The binder, a nanobody, covered a helix and the neighbouring strand edge of a gammaproteobacterial ribosome hibernation-promoting factor of the HPF/YfiA family. All structures were modelled, and all binding effects were predicted from those models rather than measured.

Target sequence: MDVTDALRDYVGEKLSRLERHFDKITNVQVIMEVEKLKQKIEATLRIAGGEIVANAEHEDMYAAIDLLIDKLDRQ

Starting binder: EVQLVESGGGLVQPGGSLRLSCTASGMDTSYYEMGWYRQAPGNQRELAATISNKGFTIYADSVKGRFTISRDKNTVYLQMNSLKPEDTAVYYCHLRIKDYLGYSSHYWGQGTQVTVSS

Computed backbone of the complex, before any changes:
């Protein structure tokens, strides 16, 4: 799996902005799977009330990240 | 001068565990990522896991639930459990430093062999 600098920066920036929406994020874990036609991402956030997990996939990883963030924001 | 010192590889039976370590020195920056990439013969080097100095972790799906990356100051550890023959590869410690202009510098360790075989 090939994860570029730009991709790591994008996901890191988007996840860091979630700290404004959740109290006491203590840990963030991301799992990525990169295939030619399918880009998958899963994130686990540890917060004061437990854990929040979301998954997303799309043909484009940046779009998958955006979908993931939207799902996390709605929780 | 940036230096990376790796240790912890070896030969292990399937189902076994190994712990890799890598210590970075000579860094003068507020942002960096450290982790491991692995390369089996005939394949491209691939990400296994990374962790940033802020504690953000990224794992490849192929190691999910089996490998755990952690950081103690400028040393990172990769705990590898439930090892499979498919995990056989040279594991390279990797350091990414980003400067104020947004340019990244990449540093690689010498590699440590992990062999999973009965």
């Amino acid at each position: 799996m090939d994860v570029t600098d730009a991709l790591r920066d994008y996901v890191g920036e988007k996840l860091s902005r979630l700290e404004r929406h959740f109290d006491k994020i203590t840990n963030v874990q991301v799992i990525m799977e990169v295939e030619k036609l399918k880009q998958k991402i899963e994130a686990t956030l540890r917060i004061a009330g437990g854990e929040i997990v979301a998954n997303a996939e799309h043909e484009d990883m940046y779009a998958a990240i955006d979908l993931l963030i939207d799902k996390l924001d709605r929780q | 001068e940036v230096q990376l010192v790796e240790s912890g590889g070896g030969l292990v039976q399937p189902g076994g565990s190994l712990r890799l370590s890598c210590t970075a020195s000579g860094m003068d920056t507020s942002y960096y990522e450290m982790g491991w990439y692995r390369q089996a013969p005939g394949n491209q080097r691939e990400l296994a896991a990374t962790i940033s100095n802020k504690g953000f972790t990224i794992y490849a799906d192929s190691v999910k639930g089996r490998f755990t990356i952690s950081r103690d100051k400028n040393t990172v550890y990769l705990q590898m459990n439930s090892l499979k023959p498919e995990d056989t590869a040279v594991y390279y410690c990797h350091l990414r430093i980003k400067d104020y202009l947004g340019y990244s510098s990449h540093y690689w360790g010498q590699g440590t062999q992990v062999t999973v075989s009965s």

Residues were numbered sequentially along each chain, without an antibody scheme. In the starting model, the binder's CDR2 paired backbone to backbone with target strand residues V28, V30 and M32, while charged side chains from CDR1 and CDR3 met target helix residues D5, R8 and D9.

The first design combined Y31N in CDR1 with R96H in CDR3. Y31 had no stable target contact, whereas R96 lay against target D5 and formed salt bridges with D5 and D9, close to the like-charged R8. The pair was flagged as probably binding far more loosely than the starting design. No reliable pose emerged. A shorter, mostly neutral histidine would plausibly lose the salt bridges, but the two swaps were not separated.

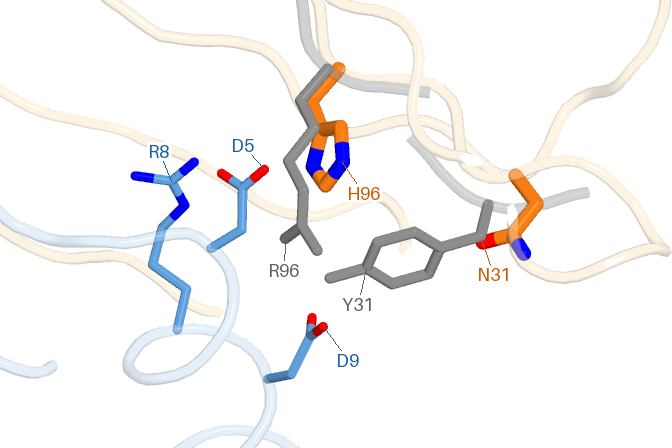
R96H and Y31N are overlaid on the earlier pose near target D5, R8 and D9, with old side chains gray, new ones orange and target residues blue. Only one of the repeated predictions is pictured each time, with dashes for its possible hydrogen bonds; the text follows the consensus of the predictions, so the two can differ.

T50S changed a CDR2 threonine that only grazed target R8. Introducing it left the predicted affinity about the same. The serine hydrogen-bonded to R8, but binder I58 stopped packing against that arginine, so gain and loss may have cancelled. The swap was not kept.

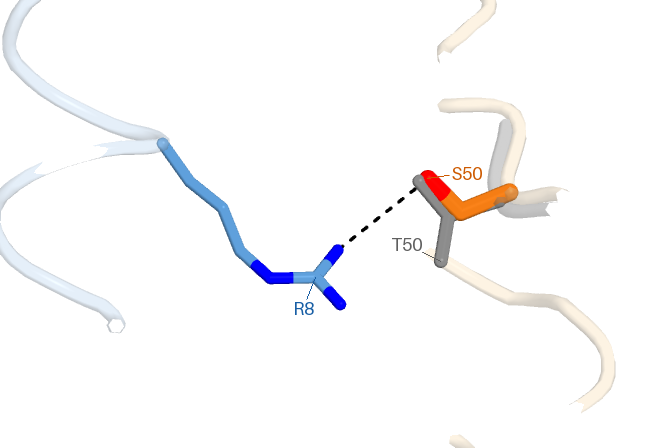
T50S is shown beside target R8.

T57E altered a CDR2 residue that hydrogen-bonded to the backbone of target V28 and V30. The computed verdict on binding was favorable, and this became the working design. Glutamate kept the strand pairing, hydrogen-bonded to target N27 and Q29, and rested against Q29. Its longer reach to these amide side chains probably outweighed the loss of a backbone bond between binder L47 and target M1.

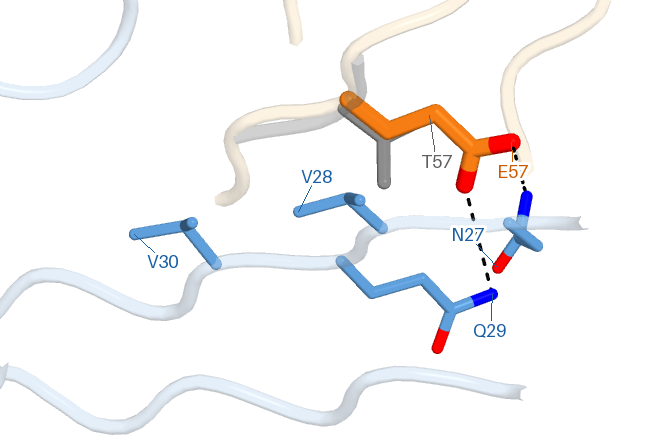
T57E is shown with target N27, V28, Q29 and V30.

R96K exchanged the arginine bridging target D5 and D9 for another positive residue. According to the prediction, it made the binder far worse at holding the target. The complex could not be placed with confidence. Charge alone seemed insufficient, perhaps because lysine's single amino group cannot span two carboxylates as arginine's broad guanidinium can.

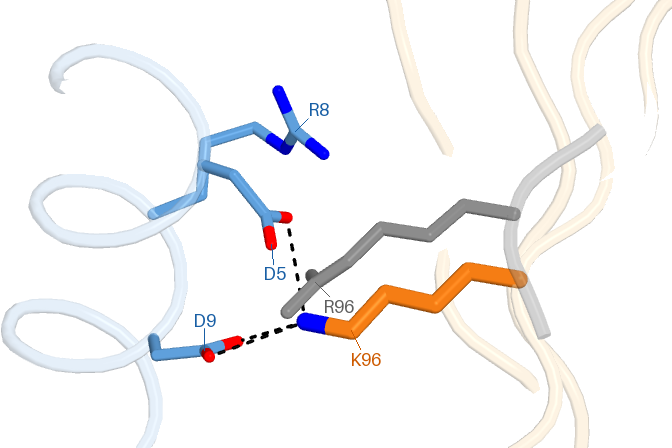
R96K is shown with target D5, R8 and D9.

I58K replaced a CDR2 isoleucine nestled against target R8 and M32. With it, modelled binding was much looser. No dependable pose was found, but lysine would presumably put a positive charge beside R8 in a spot suited to nonpolar packing.

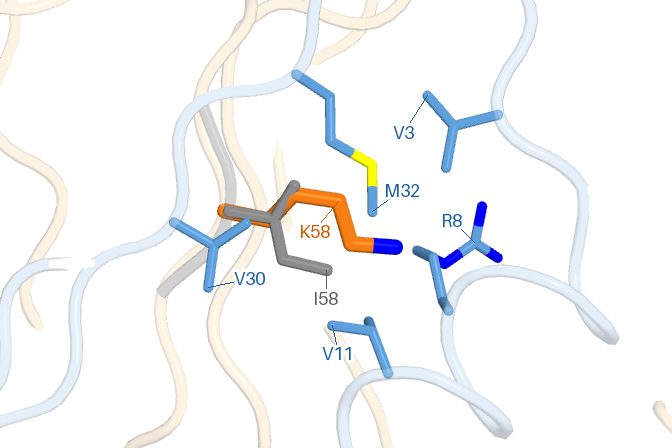
I58K is overlaid on the earlier pose among target V3, R8, V11, V30 and M32.

E57R reversed the charge of the binder residue bonded to target N27 and Q29. Once it was made, the predicted interaction was severely undermined. Arginine retained the backbone pairing and the packing against Q29 but lost the hydrogen bonds to both amides, suggesting that this site preferred a side-chain acceptor.

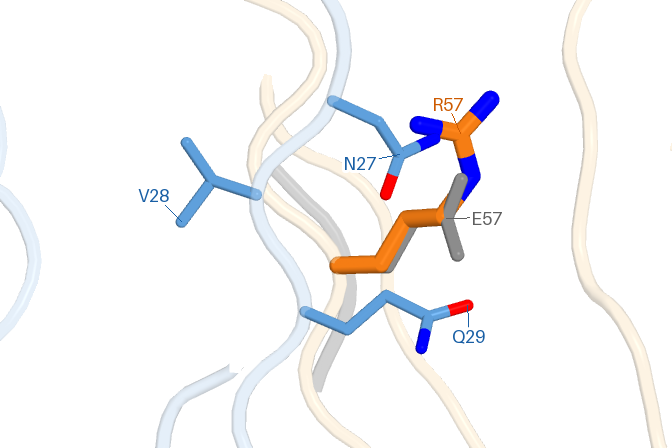
E57R is shown with target N27, V28 and Q29.

E57N and R96H together changed the glutamate bonded to target N27 and Q29 and the arginine paired with target D5 and D9. The design was predicted to bind far more loosely than the working design. It gave no trustworthy pose. The result fitted the earlier replacements of R96, although asparagine's share remained unknown.

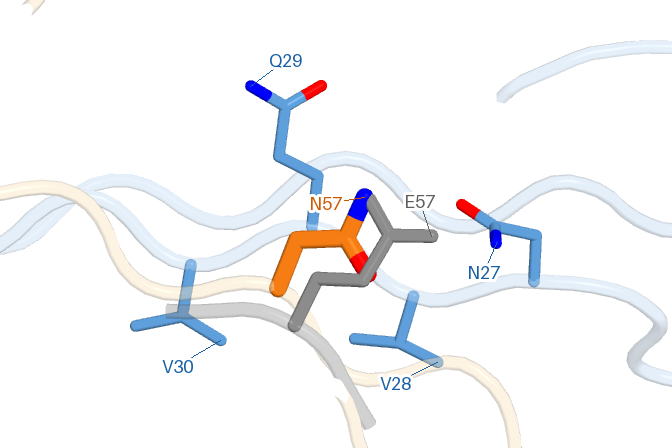
E57N is shown with target N27, V28, Q29 and V30.

F56Y added a hydroxyl to a CDR2 ring that lay between helix and strand, against target V11, G12, L15, V28 and V30. Introducing it raised the predicted affinity, and it joined the working design. The tyrosine contacted target G12, L15, S16, E19 and V28, and hydrogen-bonded to E19 and the S16 backbone. Binder K54 also gained a bond to S16, while binder E46 lost one to target M1. Tyrosine probably suited a nonpolar groove with polar partners at its rim.

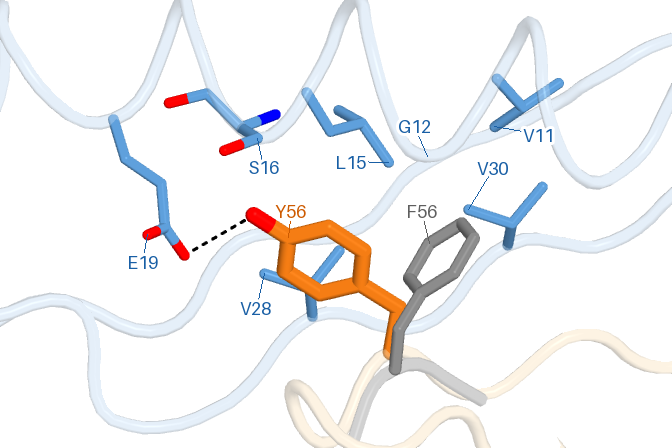
F56Y is shown with target V11, G12, L15, S16, E19, V28 and V30.

Y56S kept a hydroxyl but removed the ring that touched target G12, L15 and V28. The predicted verdict was strongly unfavorable. No pose could be assigned reliably, and serine was probably too small to fill the groove or reach target E19.

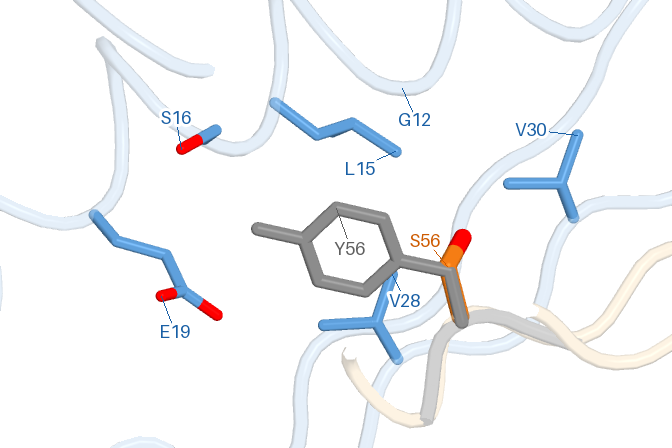
Y56S is overlaid on the earlier pose near target G12, L15, S16, E19, V28 and V30.

Y56Q and E57W replaced both the groove tyrosine and the glutamate bonded to target N27 and Q29. By the prediction, the binder became much worse at holding the target. Its placement was uncertain. Loss of the tyrosine ring, loss of the carboxylate or the bulk of tryptophan could each have contributed.

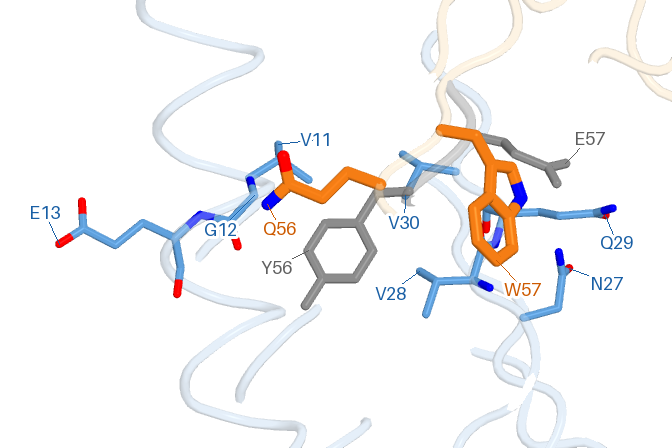
Y56Q and E57W are overlaid on the earlier pose near target V11 to E13 and N27 to V30.

K54E and Y56F changed two CDR2 residues that hydrogen-bonded to target S16, the tyrosine also reaching E19. With both introduced, computed binding was looser. E54 made no lasting contact, and F56 still touched target G12, L15 and V28 but formed no hydrogen bonds. The lost polar links to the helix were the likely cause, though neither swap could be singled out.

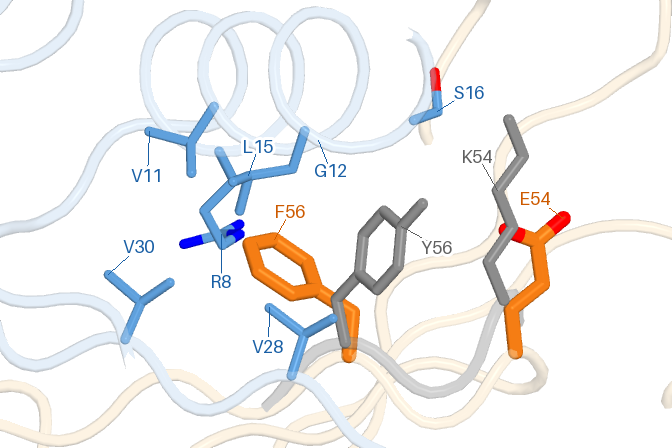
Y56F and K54E are shown with target R8, V11, G12, L15, S16, V28 and V30.

R96N put a short, neutral amide in place of the arginine paired with target D5 and D9. Once it was made, the modelled interaction was greatly weakened. No convincing pose remained. As with lysine and histidine, the likely deficit was arginine's combination of reach, charge and hydrogen-bond donors.

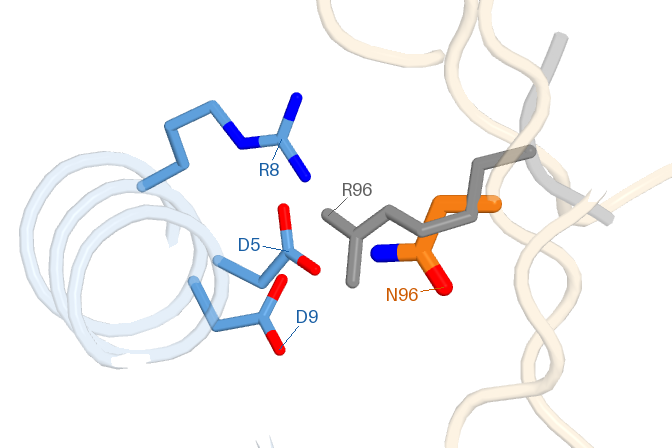
R96N is shown with target D5, R8 and D9.

Y32F removed the hydroxyl from a CDR1 residue with no persistent target contact. Its predicted binding was essentially indistinguishable from that of the working design, and it was set aside. Phenylalanine likewise made no stable contact, so the hydroxyl appeared dispensable.

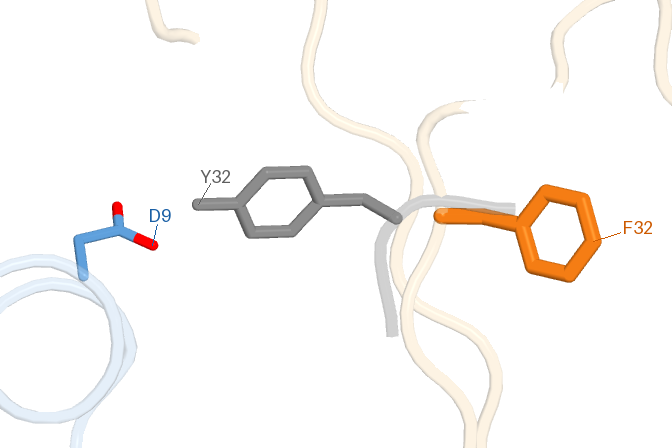
Y32F is shown with target D9.

Y59M altered a CDR2 residue that leaned on target Q29 and paired with the backbone of V30 and M32. Introducing it lowered the expected affinity. Methionine preserved those contacts, but binder K54 and Y56 lost their hydrogen bonds to target S16, and Y56 no longer touched L15. The ring at position 59 may have helped to orient CDR2 against the helix.

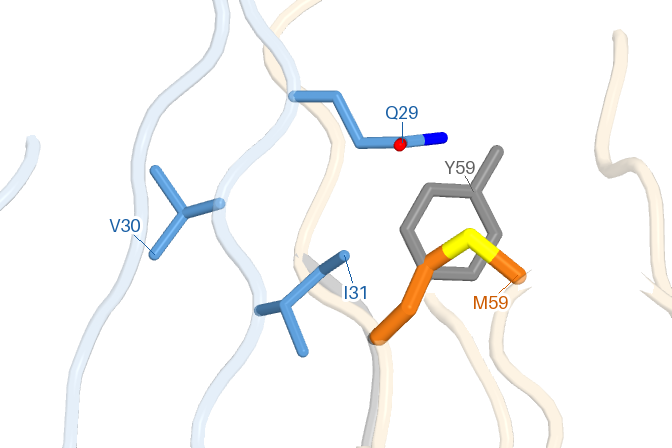
Y59M is shown with target Q29, V30 and I31.

S52T in CDR2 and Y103K in CDR3 changed two residues that did not steadily engage the target. The computed verdict was favorable, and both entered the working design. Neither new residue made a stable contact, and the only addition was the proximity of binder E33 to the like-charged target D9. The contacts did not explain the gain, and neither swap was tested alone.

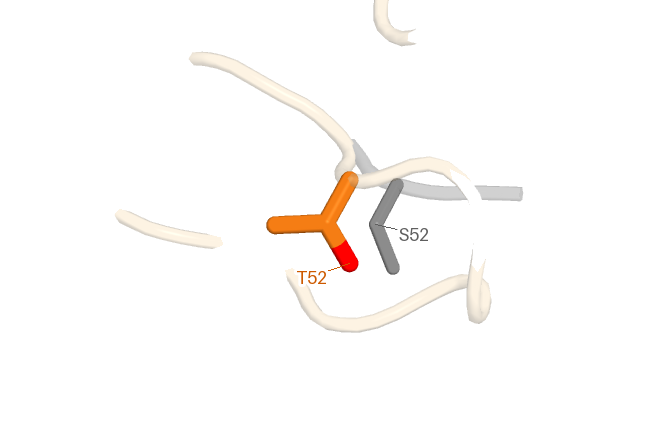
S52T is shown, with no target residue close enough to draw.

S30T in CDR1 and L101Y in CDR3 also altered positions without regular target contact. According to the prediction, they made the binder no better or worse at holding the target. Neither new side chain engaged it, which probably accounted for the result, although binder E33 ceased to pack against target R8. The pair was not retained.

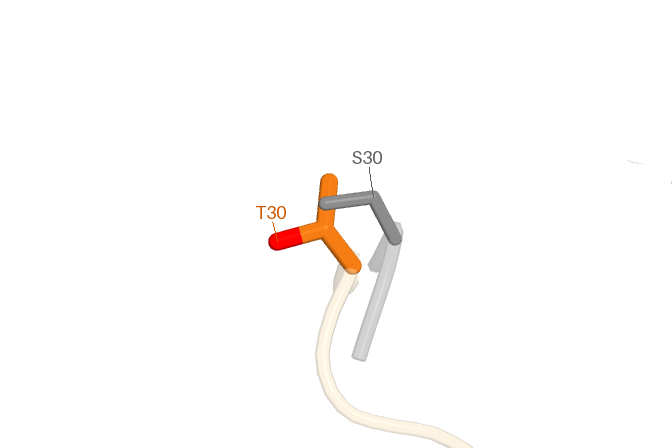
S30T is shown, with no target residue in drawing range.

Y56F, now on its own, removed the hydroxyl of the tyrosine bonded to target S16 and E19. With this swap, predicted binding was looser. The ring still lay against target G12, L15, S16 and V28, but both hydrogen bonds and the E19 contact disappeared. This supported the hydroxyl as the source of tyrosine's advantage.

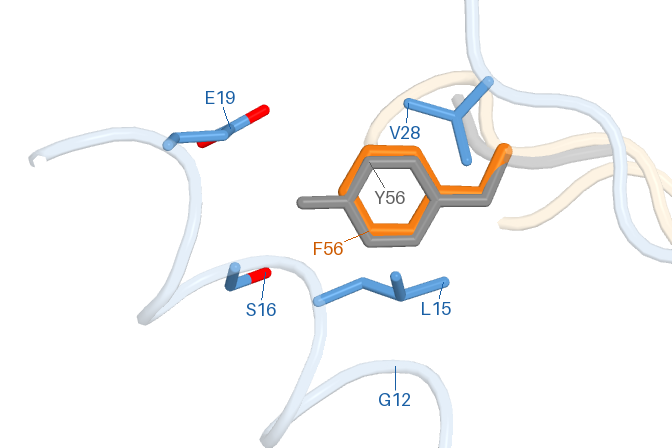
Y56F is shown with target G12, L15, S16, E19 and V28.

M34I changed a CDR1 residue that had no consistent target contact. Once it was made, the modelled interaction was about as strong as in the working design, which was retained. Isoleucine also stayed out of the interface, and a new contact between binder K54 and target G12 apparently added little.

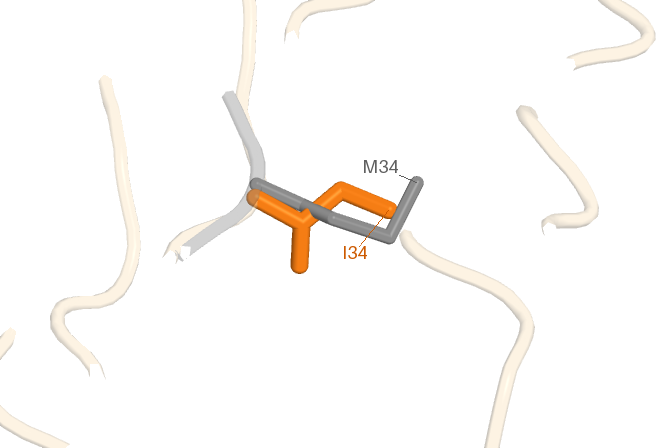
M34I is shown, with no target residue near enough to include.

S104Y enlarged a CDR3 residue that only brushed target D5. It was flagged as probably binding about as tightly as the working design and was not adopted. Tyrosine lay against target D5 and D9 and hydrogen-bonded to D9, while binder L47 and A60 gained contacts with target M1. Binder E33, however, lost its salt bridge to target R8, which may have offset these additions.

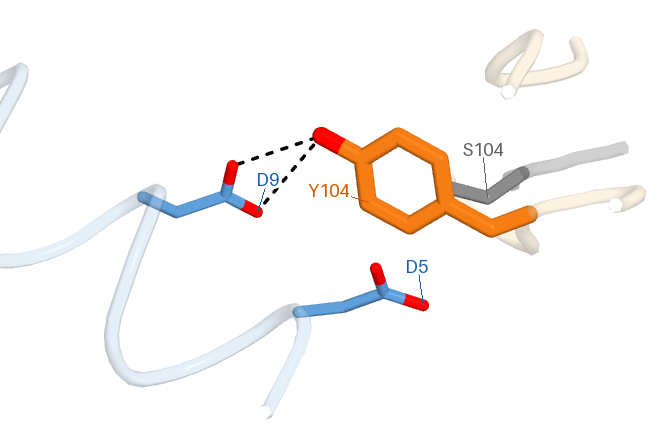
S104Y is shown with target D5 and D9.

The best design carried S52T, F56Y, T57E and Y103K. It was predicted to bind far better than the start, with moderate confidence in its modelled interface.

Final binder: EVQLVESGGGLVQPGGSLRLSCTASGMDTSYYEMGWYRQAPGNQRELAATITNKGYEIYADSVKGRFTISRDKNTVYLQMNSLKPEDTAVYYCHLRIKDYLGKSSHYWGQGTQVTVSS

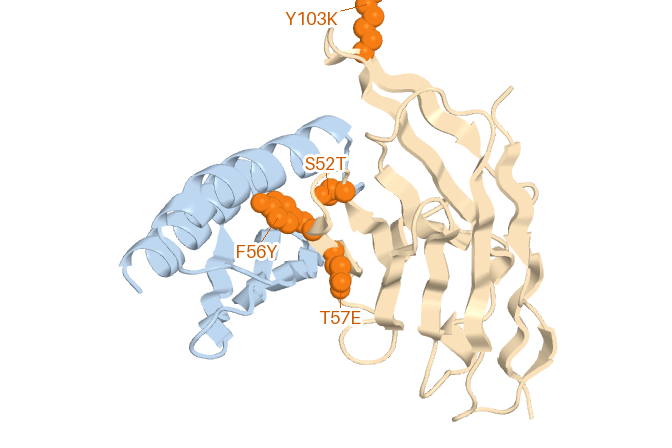
The final complex is shown with the target pale blue, the binder pale orange and the side chains that differ from the start as orange spheres.

Overall, the predictions favored a binder that paired with the target strand through the backbone of positions 57, 59 and 61 while also holding the helix. They favored tyrosine at 56, with its ring in the groove and its hydroxyl near target S16 and E19, and glutamate at 57 to accept hydrogen bonds from target N27 and Q29. They also preferred nonpolar isoleucine at 58, aromatic tyrosine at 59, and specifically arginine at 96 to bridge target D5 and D9. Binder T52 and K103 were favored as a pair, for no evident reason. Salt bridges from binder E33, K64 and K98 to target R8, E42 and D9, respectively, were present, but these residues were never swapped. The predictions argued against replacing R96, removing the ring or hydroxyl at 56, or placing a positive charge at 57 or 58, and they did not reward the added contacts at 50 or 104, which came at the expense of existing ones.